The starting design is a 79-residue helical minibinder modelled against a PBP domain-containing protein from Nitrosomonadales. Every structure and binding outcome described here is a computational prediction, and none comes from an assay.

Target sequence: MAQLRTHRWTVLCIGLLCALTLTAHAEETPPLAVIVSNKPELAVVQQLAARELGQIFWRKKQYWQTGVRIHPVNLHAEHPLRIAFSKTILGSMPSEQADYWNGLYFHGTKPPYSVQSEEAVLRYVSATKGAIGYISICELDDRVKPLLWIEQNTVSTSKPDFDCQP

Starting binder: MTREELIDAVLEFLYKRAGPKYREKLKNFIEDLRNALEEGNPEMLSIVLSGIRMAFEEAKKDPEFEGVFDPEYIDELMA

The predicted pose of the binder on its target:
Amino acid sequence: MAQLRTHRWTVLCIGLLCALTLTAHAEETPPLAVIVSNKPELAVVQQLAARELGQIFWRKKQYWQTGVRIHPVNLHAEHPLRIAFSKTILGSMPSEQADYWNGLYFHGTKPPYSVQSEEAVLRYVSATKGAIGYISICELDDRVKPLLWIEQNTVSTSKPDFDCQP
Amino acid sequence: MTREELIDAVLEFLYKRAGPKYREKLKNFIEDLRNALEEGNPEMLSIVLSGIRMAFEEAKKDPEFEGVFDPEYIDELMA
């Protein structure tokens, strides 16, 4: 008579625990500075109300009170700072705005000028009369003057306390 | 044929058929297209091509416009 001893250590190793703590590493963007030229003849304005940012970047406001044309500048659509600015100020992702810009452009209004880098924003804003743009607070230099600050969906006239360490 | 040469040919055709209202608009679209291509600005390129397509769709309502220039050429250029 054969003895059936099935030694069943079905040890289901629950080694699946380490895979369940996937925290998405969303890259946090630093506070933004909304900037104009530091040259008096180019800046045109010395202060700006927070509500005007959307009007300017939707191209609904196209002239400063002086009659000078507003030249808003964006970073390219995939840039993290463009995305942060667009969500906070315009209320949507850049990719969700195509129909608005297509229609506006067909009827004679150009979208904001788009550049590839914060350095390109600095060069454009510092040299173009009536220009307005945005960069990281950490990229400010003496070519431009900050008018407003954007931090976590809040627009302020007060510079945020932020540590720009690598 | 380059993309720019194709667009120039289409706009010359539309320029003859579009009234003064559309001539300036079409000239501006071509200028913006050249700038977007030169600068490598894909967001602006898409917007300008949409504007040109919309201008073709309006011109298509003119019986004399029927012919060689099909708005589907814009889809081909964007591919």

The binder meets the target with its second and third helices. On helix 2, Lys25 lies against target Phe106 and hydrogen-bonds to its backbone, while Phe29 touches target Tyr105 and Phe106. Binder Asp32 rests against Tyr105, hydrogen-bonds to it and forms a salt bridge with target Lys110.

On helix 3, Glu43 pairs with target Arg82. Binder Met44, Ile47 and Val48 gather around Tyr105, with Met44 also reaching target Pro111, and Ile47 reaching both Pro111 and Trp101. Binder Ser50 hydrogen-bonds to target Asn102, and binder Met54 and Glu58 lean on Phe106. Each mutant is made from the best design so far, called the parent, and is compared with it.

What is p.Met54Arg likely to do to binding?

Result: Likely enhance it. Binder Met54, on helix 3, lies against target Phe106, and arginine keeps that contact. Its long side chain can cover an aromatic ring much as methionine does, while adding a charged tip that is comfortable in water and can interact with the ring face. That may explain the gain, although no new hydrogen bond or salt bridge appears. This mutant becomes the parent.

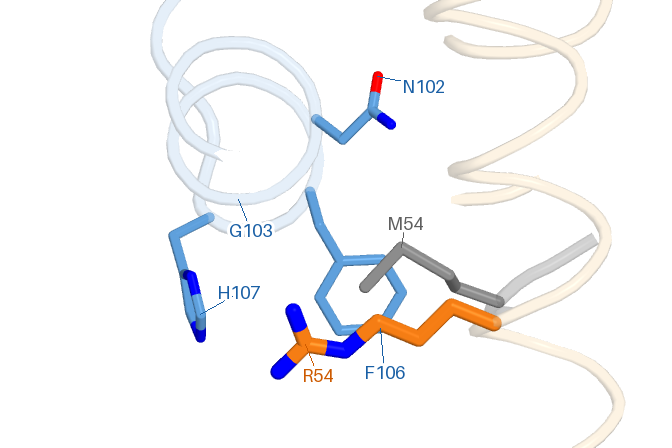
The p.Met54Arg site, with the old side chain in gray, the new one in orange, and target Asn102, Gly103, Phe106 and His107 in blue. Each close-up shows one of several predicted models, with close polar atoms joined by dashes; some don't hold up in repeat predictions, and the text doesn't count them.

Does the p.Ser50Asn mutant retain, exceed or fall short of the parent's predicted binding?

Result: It roughly retains it. Binder Ser50, on helix 3, touches target Asn102 and hydrogen-bonds to it. Asparagine stays in contact but loses the hydrogen bond, which suggests that the bond contributes little or that the larger side chain makes up for it. With no clear gain, the parent keeps Ser50.

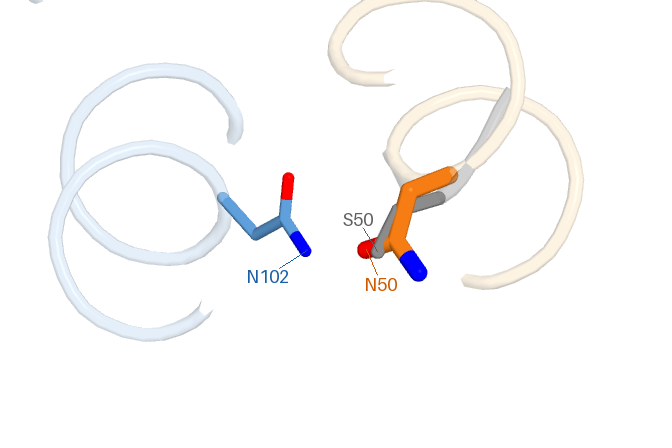
The p.Ser50Asn mutation beside target Asn102.

Would the p.Lys61Gly mutant be expected to bind better or worse than the parent?

Result: Better than the parent. Binder position 61 lies in a loop after helix 3, and neither lysine nor glycine has a lasting contact with the target, so the contacts do not explain the gain. Glycine allows backbone angles that other residues resist, and it may help the chain turn out of the helix. The new parent carries p.Met54Arg/p.Lys61Gly.

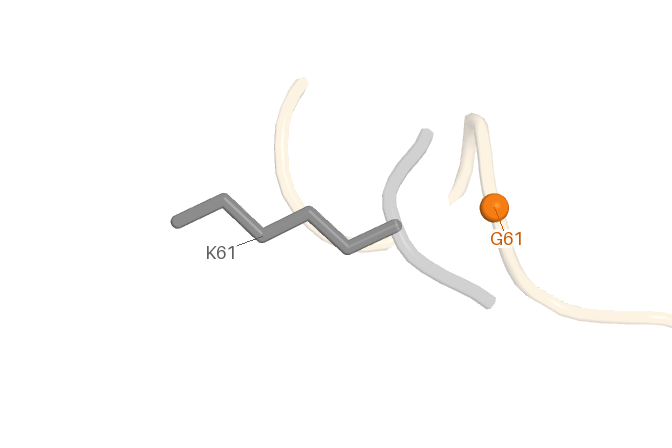
The p.Lys61Gly site, with no target residue near enough to draw.

On this new parent, what is p.Ser50Asn likely to do to binding?

Result: Likely little or nothing. As before, asparagine at binder position 50 touches target Asn102 without the hydrogen bond that serine makes. The same outcome in a second background supports the idea that either small polar residue serves here. Ser50 stays.

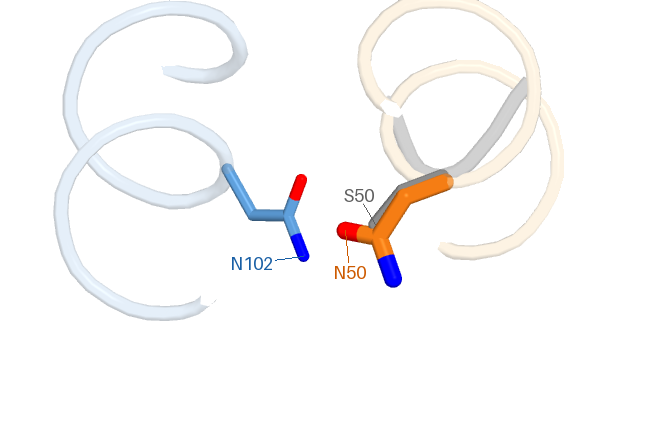
The p.Ser50Asn mutation and target Asn102 in close-up.

Is the p.Val68Ile mutant predicted to match, exceed or fall short of the parent's binding?

Result: It about matches it. Binder Val68 sits in a loop and makes no persistent contact with the target, and the same holds for isoleucine. Both are branched and hydrophobic, so the extra carbon probably changes little. The mutation is not kept.

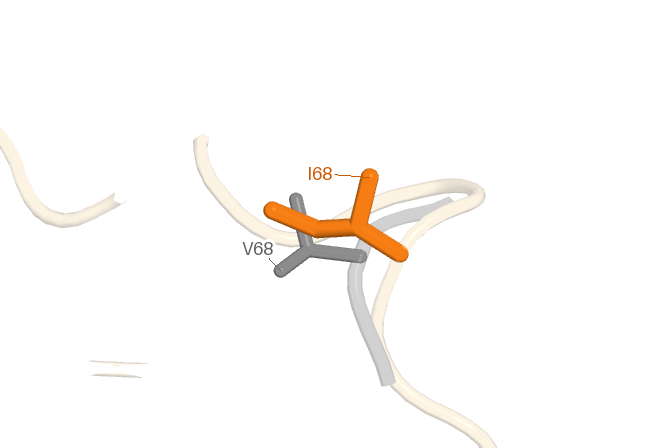
The p.Val68Ile site, where no target residue is close enough to be shown.

Should the p.Phe29Met mutant bind better or worse than the parent in the model?

Result: Worse than the parent. In the parent, Phe29 on helix 2 lies against target Tyr105 and no longer has the steady Phe106 contact seen at the start. Methionine touches both target rings, yet the design loses ground. A flexible chain may be a poorer partner for Tyr105 than a rigid, flat ring, and reaching more residues need not mean fitting them better. Phe29 stays.

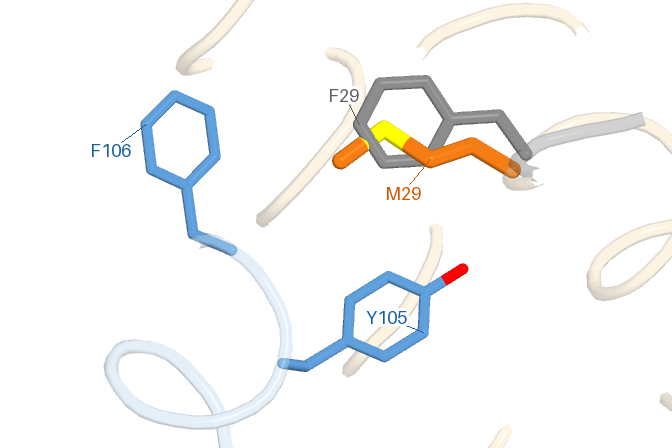
The p.Phe29Met mutation with target Tyr105 and Phe106.

What effect is p.Ala55Gln likely to have on binding?

Result: It likely enhances it. Binder Ala55, on helix 3, only grazes target Phe106, whereas glutamine is long enough to settle against it. Together with binder Lys25, Arg54 and Glu58, it plausibly covers more of the ring while leaving a polar end available to water. The parent is now p.Met54Arg/p.Ala55Gln/p.Lys61Gly.

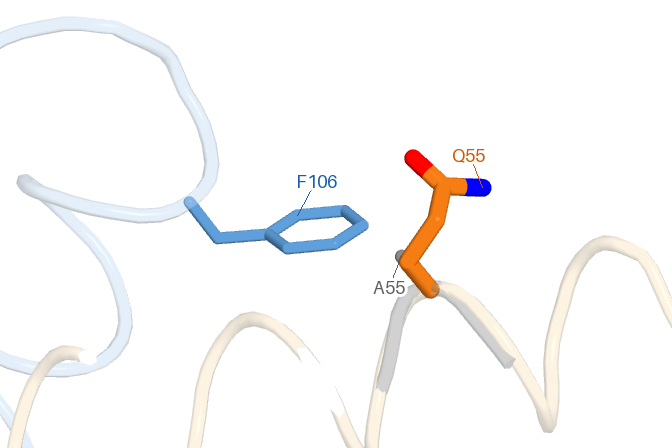
The p.Ala55Gln mutation next to target Phe106.

Does the p.Asp32Ser mutant keep, surpass or fall below the parent's computed binding?

Result: It falls far below it. Binder Asp32, on helix 2, lies against target Tyr105, hydrogen-bonds to it and pairs with target Lys110. Serine is shorter and uncharged, so it cannot supply the salt bridge. The mutant has no reliably modelled position on the target, so its contacts are unknown, but the loss suggests that the aspartate helps anchor the binder. Asp32 is kept.

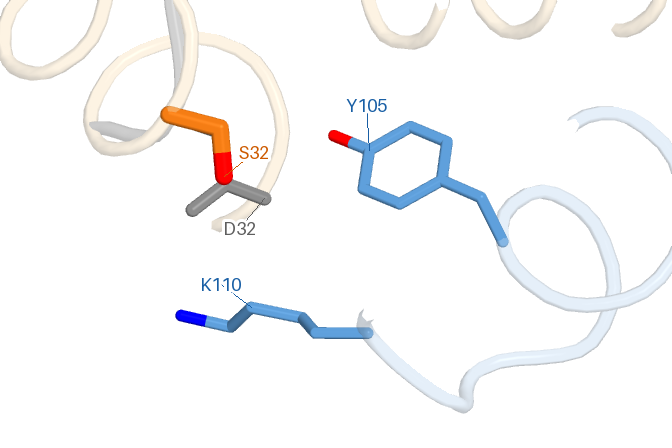
The p.Asp32Ser mutant laid onto the parent's pose, with target Tyr105 and Lys110.

Would the p.Glu43Gly mutant be predicted to bind more or less well than the parent?

Result: Far less well. Binder Glu43, on helix 3, forms a salt bridge with target Arg82, and glycine leaves that position without any stable contact. Losing the charge pair is the simplest explanation. Glycine also tends to loosen helices, however, and this mutant cannot separate the two effects. The parent keeps Glu43.

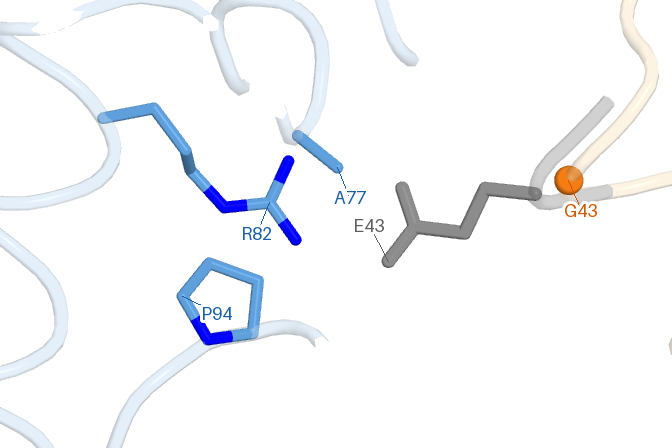
The p.Glu43Gly site with target Ala77, Arg82 and Pro94.

How is p.Val48Tyr likely to affect binding?

Result: It likely diminishes it greatly. Binder Val48, on helix 3, is part of the hydrophobic cluster around target Tyr105. With tyrosine in its place, the binder cannot be positioned on the target with confidence. A space that suits compact valine probably has no room for a large ring with a polar tip. Val48 stays.

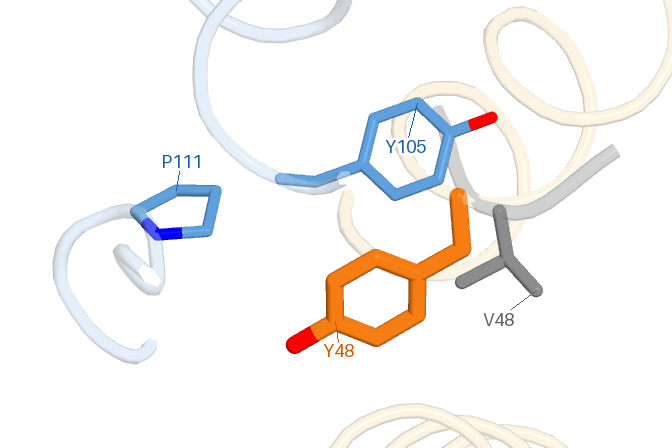
The p.Val48Tyr mutation with target Tyr105 and Pro111.

Is the p.Asp32Glu mutant expected to retain, exceed or fall short of the parent's binding?

Result: It falls far short. Glutamate keeps the negative charge of binder Asp32 but is longer by one carbon, and the model finds no dependable arrangement for the complex. Charge alone therefore seems insufficient. Taken with the serine mutant, this suggests that the carboxylate must sit at a particular distance from the helix to engage target Tyr105 and Lys110 together. The parent is unchanged.

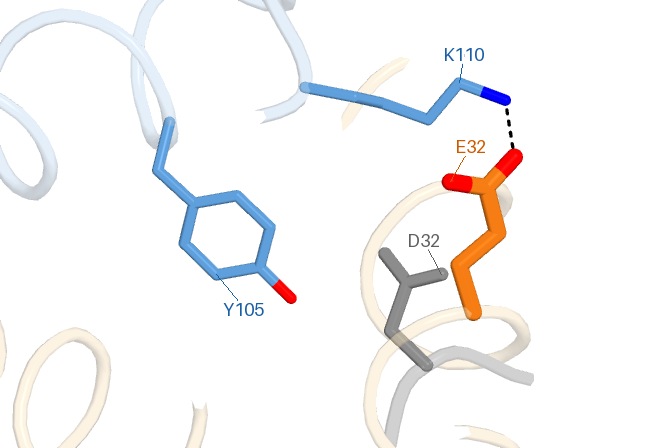
The p.Asp32Glu mutation with target Tyr105 and Lys110.

Is the p.Phe29Val mutant predicted to bind better or worse than the parent?

Result: Much worse. Valine is hydrophobic but far smaller than binder Phe29, and how this mutant would sit on the target is uncertain. It probably cannot fill the space that the ring occupies beside target Tyr105, and its branching close to the backbone is also less favorable in a helix. The mutation is dropped.

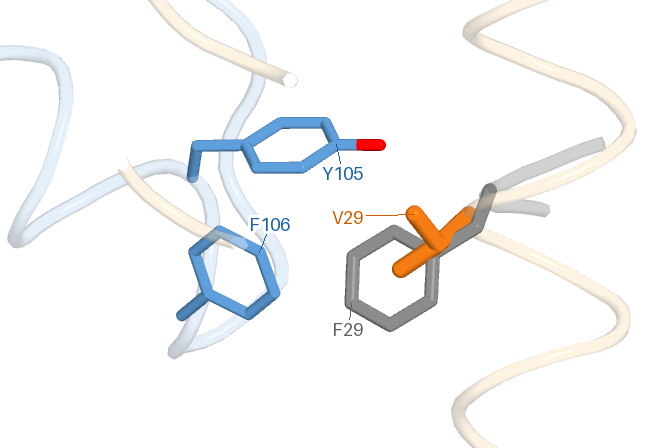
The p.Phe29Val mutation with target Tyr105 and Phe106.

What is p.Asp32Tyr likely to do to binding?

Result: Likely weaken it severely. Tyrosine can form hydrogen bonds, but it is bulky and lacks the charge with which binder Asp32 meets target Lys110. Once again, no trustworthy model of the complex emerges. Smaller, longer and aromatic replacements all fare badly, which points to a need for both the charge and the short reach of aspartate. Asp32 remains.

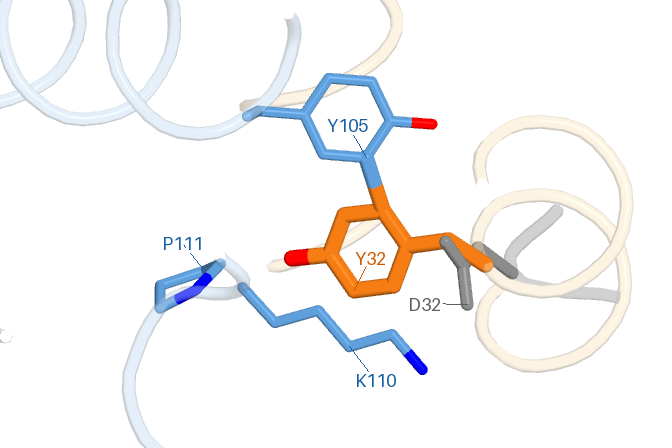
The p.Asp32Tyr mutation with target Tyr105, Lys110 and Pro111.

Does the p.Phe29His mutant hold, exceed or fall short of the parent's modelled binding?

Result: It falls short by a wide margin. Histidine at binder position 29 still lies against target Tyr105 and even adds a hydrogen bond to it, but binder Lys25 no longer packs against target Phe106. The smaller, polar ring may be a poor fit for these hydrophobic surroundings and may shift how helix 2 sits. The new bond evidently does not compensate, and Phe29 stays.

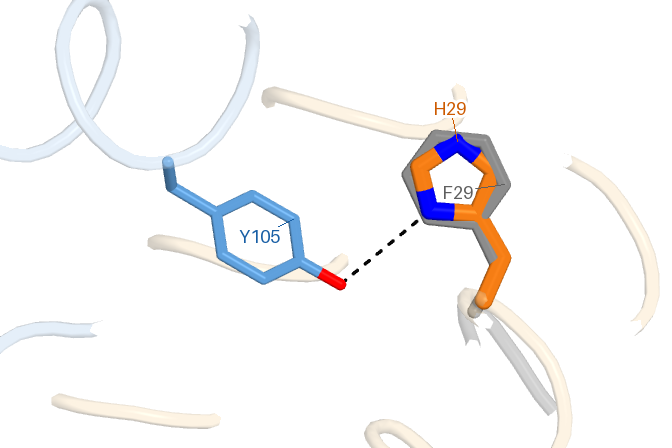
The p.Phe29His mutation beside target Tyr105.

Would the p.Phe29Trp mutant be expected to bind better or worse than the parent?

Result: Far worse than the parent. Tryptophan keeps the contact that binder Phe29 makes with target Tyr105 and also reaches target Phe106, so the contacts alone do not explain the loss. Its larger ring system may crowd the interface or the binder's own helices. Alongside the methionine, valine and histidine mutants, it suggests a space closely matched to a plain phenyl ring. The mutation is not carried forward.

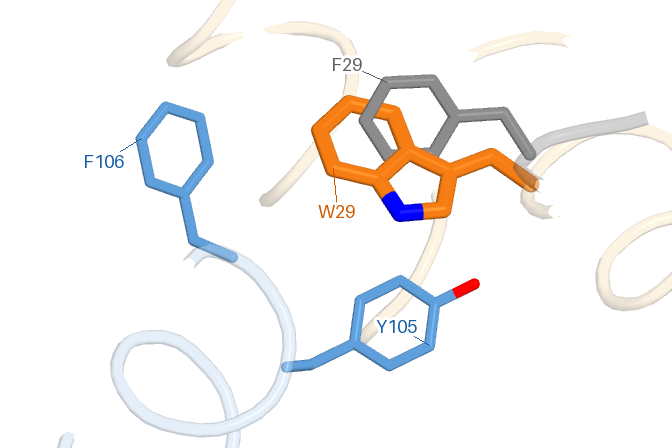
The p.Phe29Trp mutation with target Tyr105 and Phe106.

The best design overall is p.Met54Arg/p.Ala55Gln/p.Lys61Gly. It is predicted to bind far better than the starting design, and its interface is modelled with confidence.

Final binder: MTREELIDAVLEFLYKRAGPKYREKLKNFIEDLRNALEEGNPEMLSIVLSGIRRQFEEAKGDPEFEGVFDPEYIDELMA

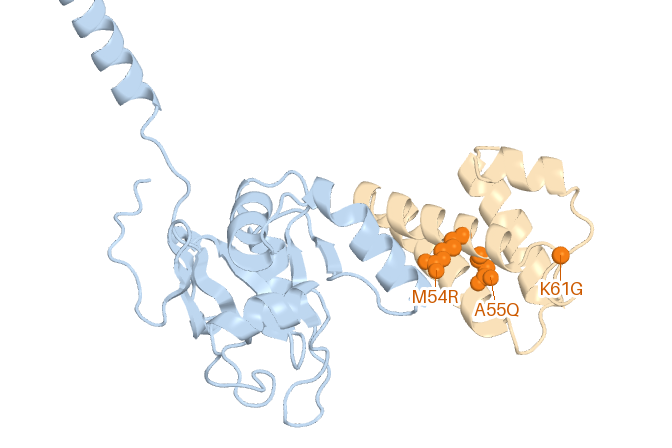
The whole final complex, with the target in pale blue, the binder in pale orange and the side chains that differ from the start as orange spheres.

For this target, the predictions favor a binder that closely surrounds the neighboring rings of Tyr105 and Phe106. Around Tyr105, they favor phenylalanine at binder position 29 and a compact hydrophobic residue such as valine at 48, alongside Met44 and Ile47, which are not varied here. Around Phe106, they favor long side chains with polar ends, with Arg54 and Gln55 joining Lys25 and Glu58. They also favor acidic partners for the target's basic residues: aspartate specifically at binder position 32, for Tyr105 and Lys110, and glutamate at 43, for Arg82.

Binder position 50 accepts serine or asparagine opposite target Asn102. Away from the interface, glycine is preferred to lysine at 61, while valine and isoleucine do about equally well at 68. The changes to avoid, by these predictions, are altering the length or charge of Asp32, stripping the side chain from Glu43, putting a bulky ring at 48, and replacing Phe29 with something smaller, larger, more flexible or more polar, even when the replacement adds a contact.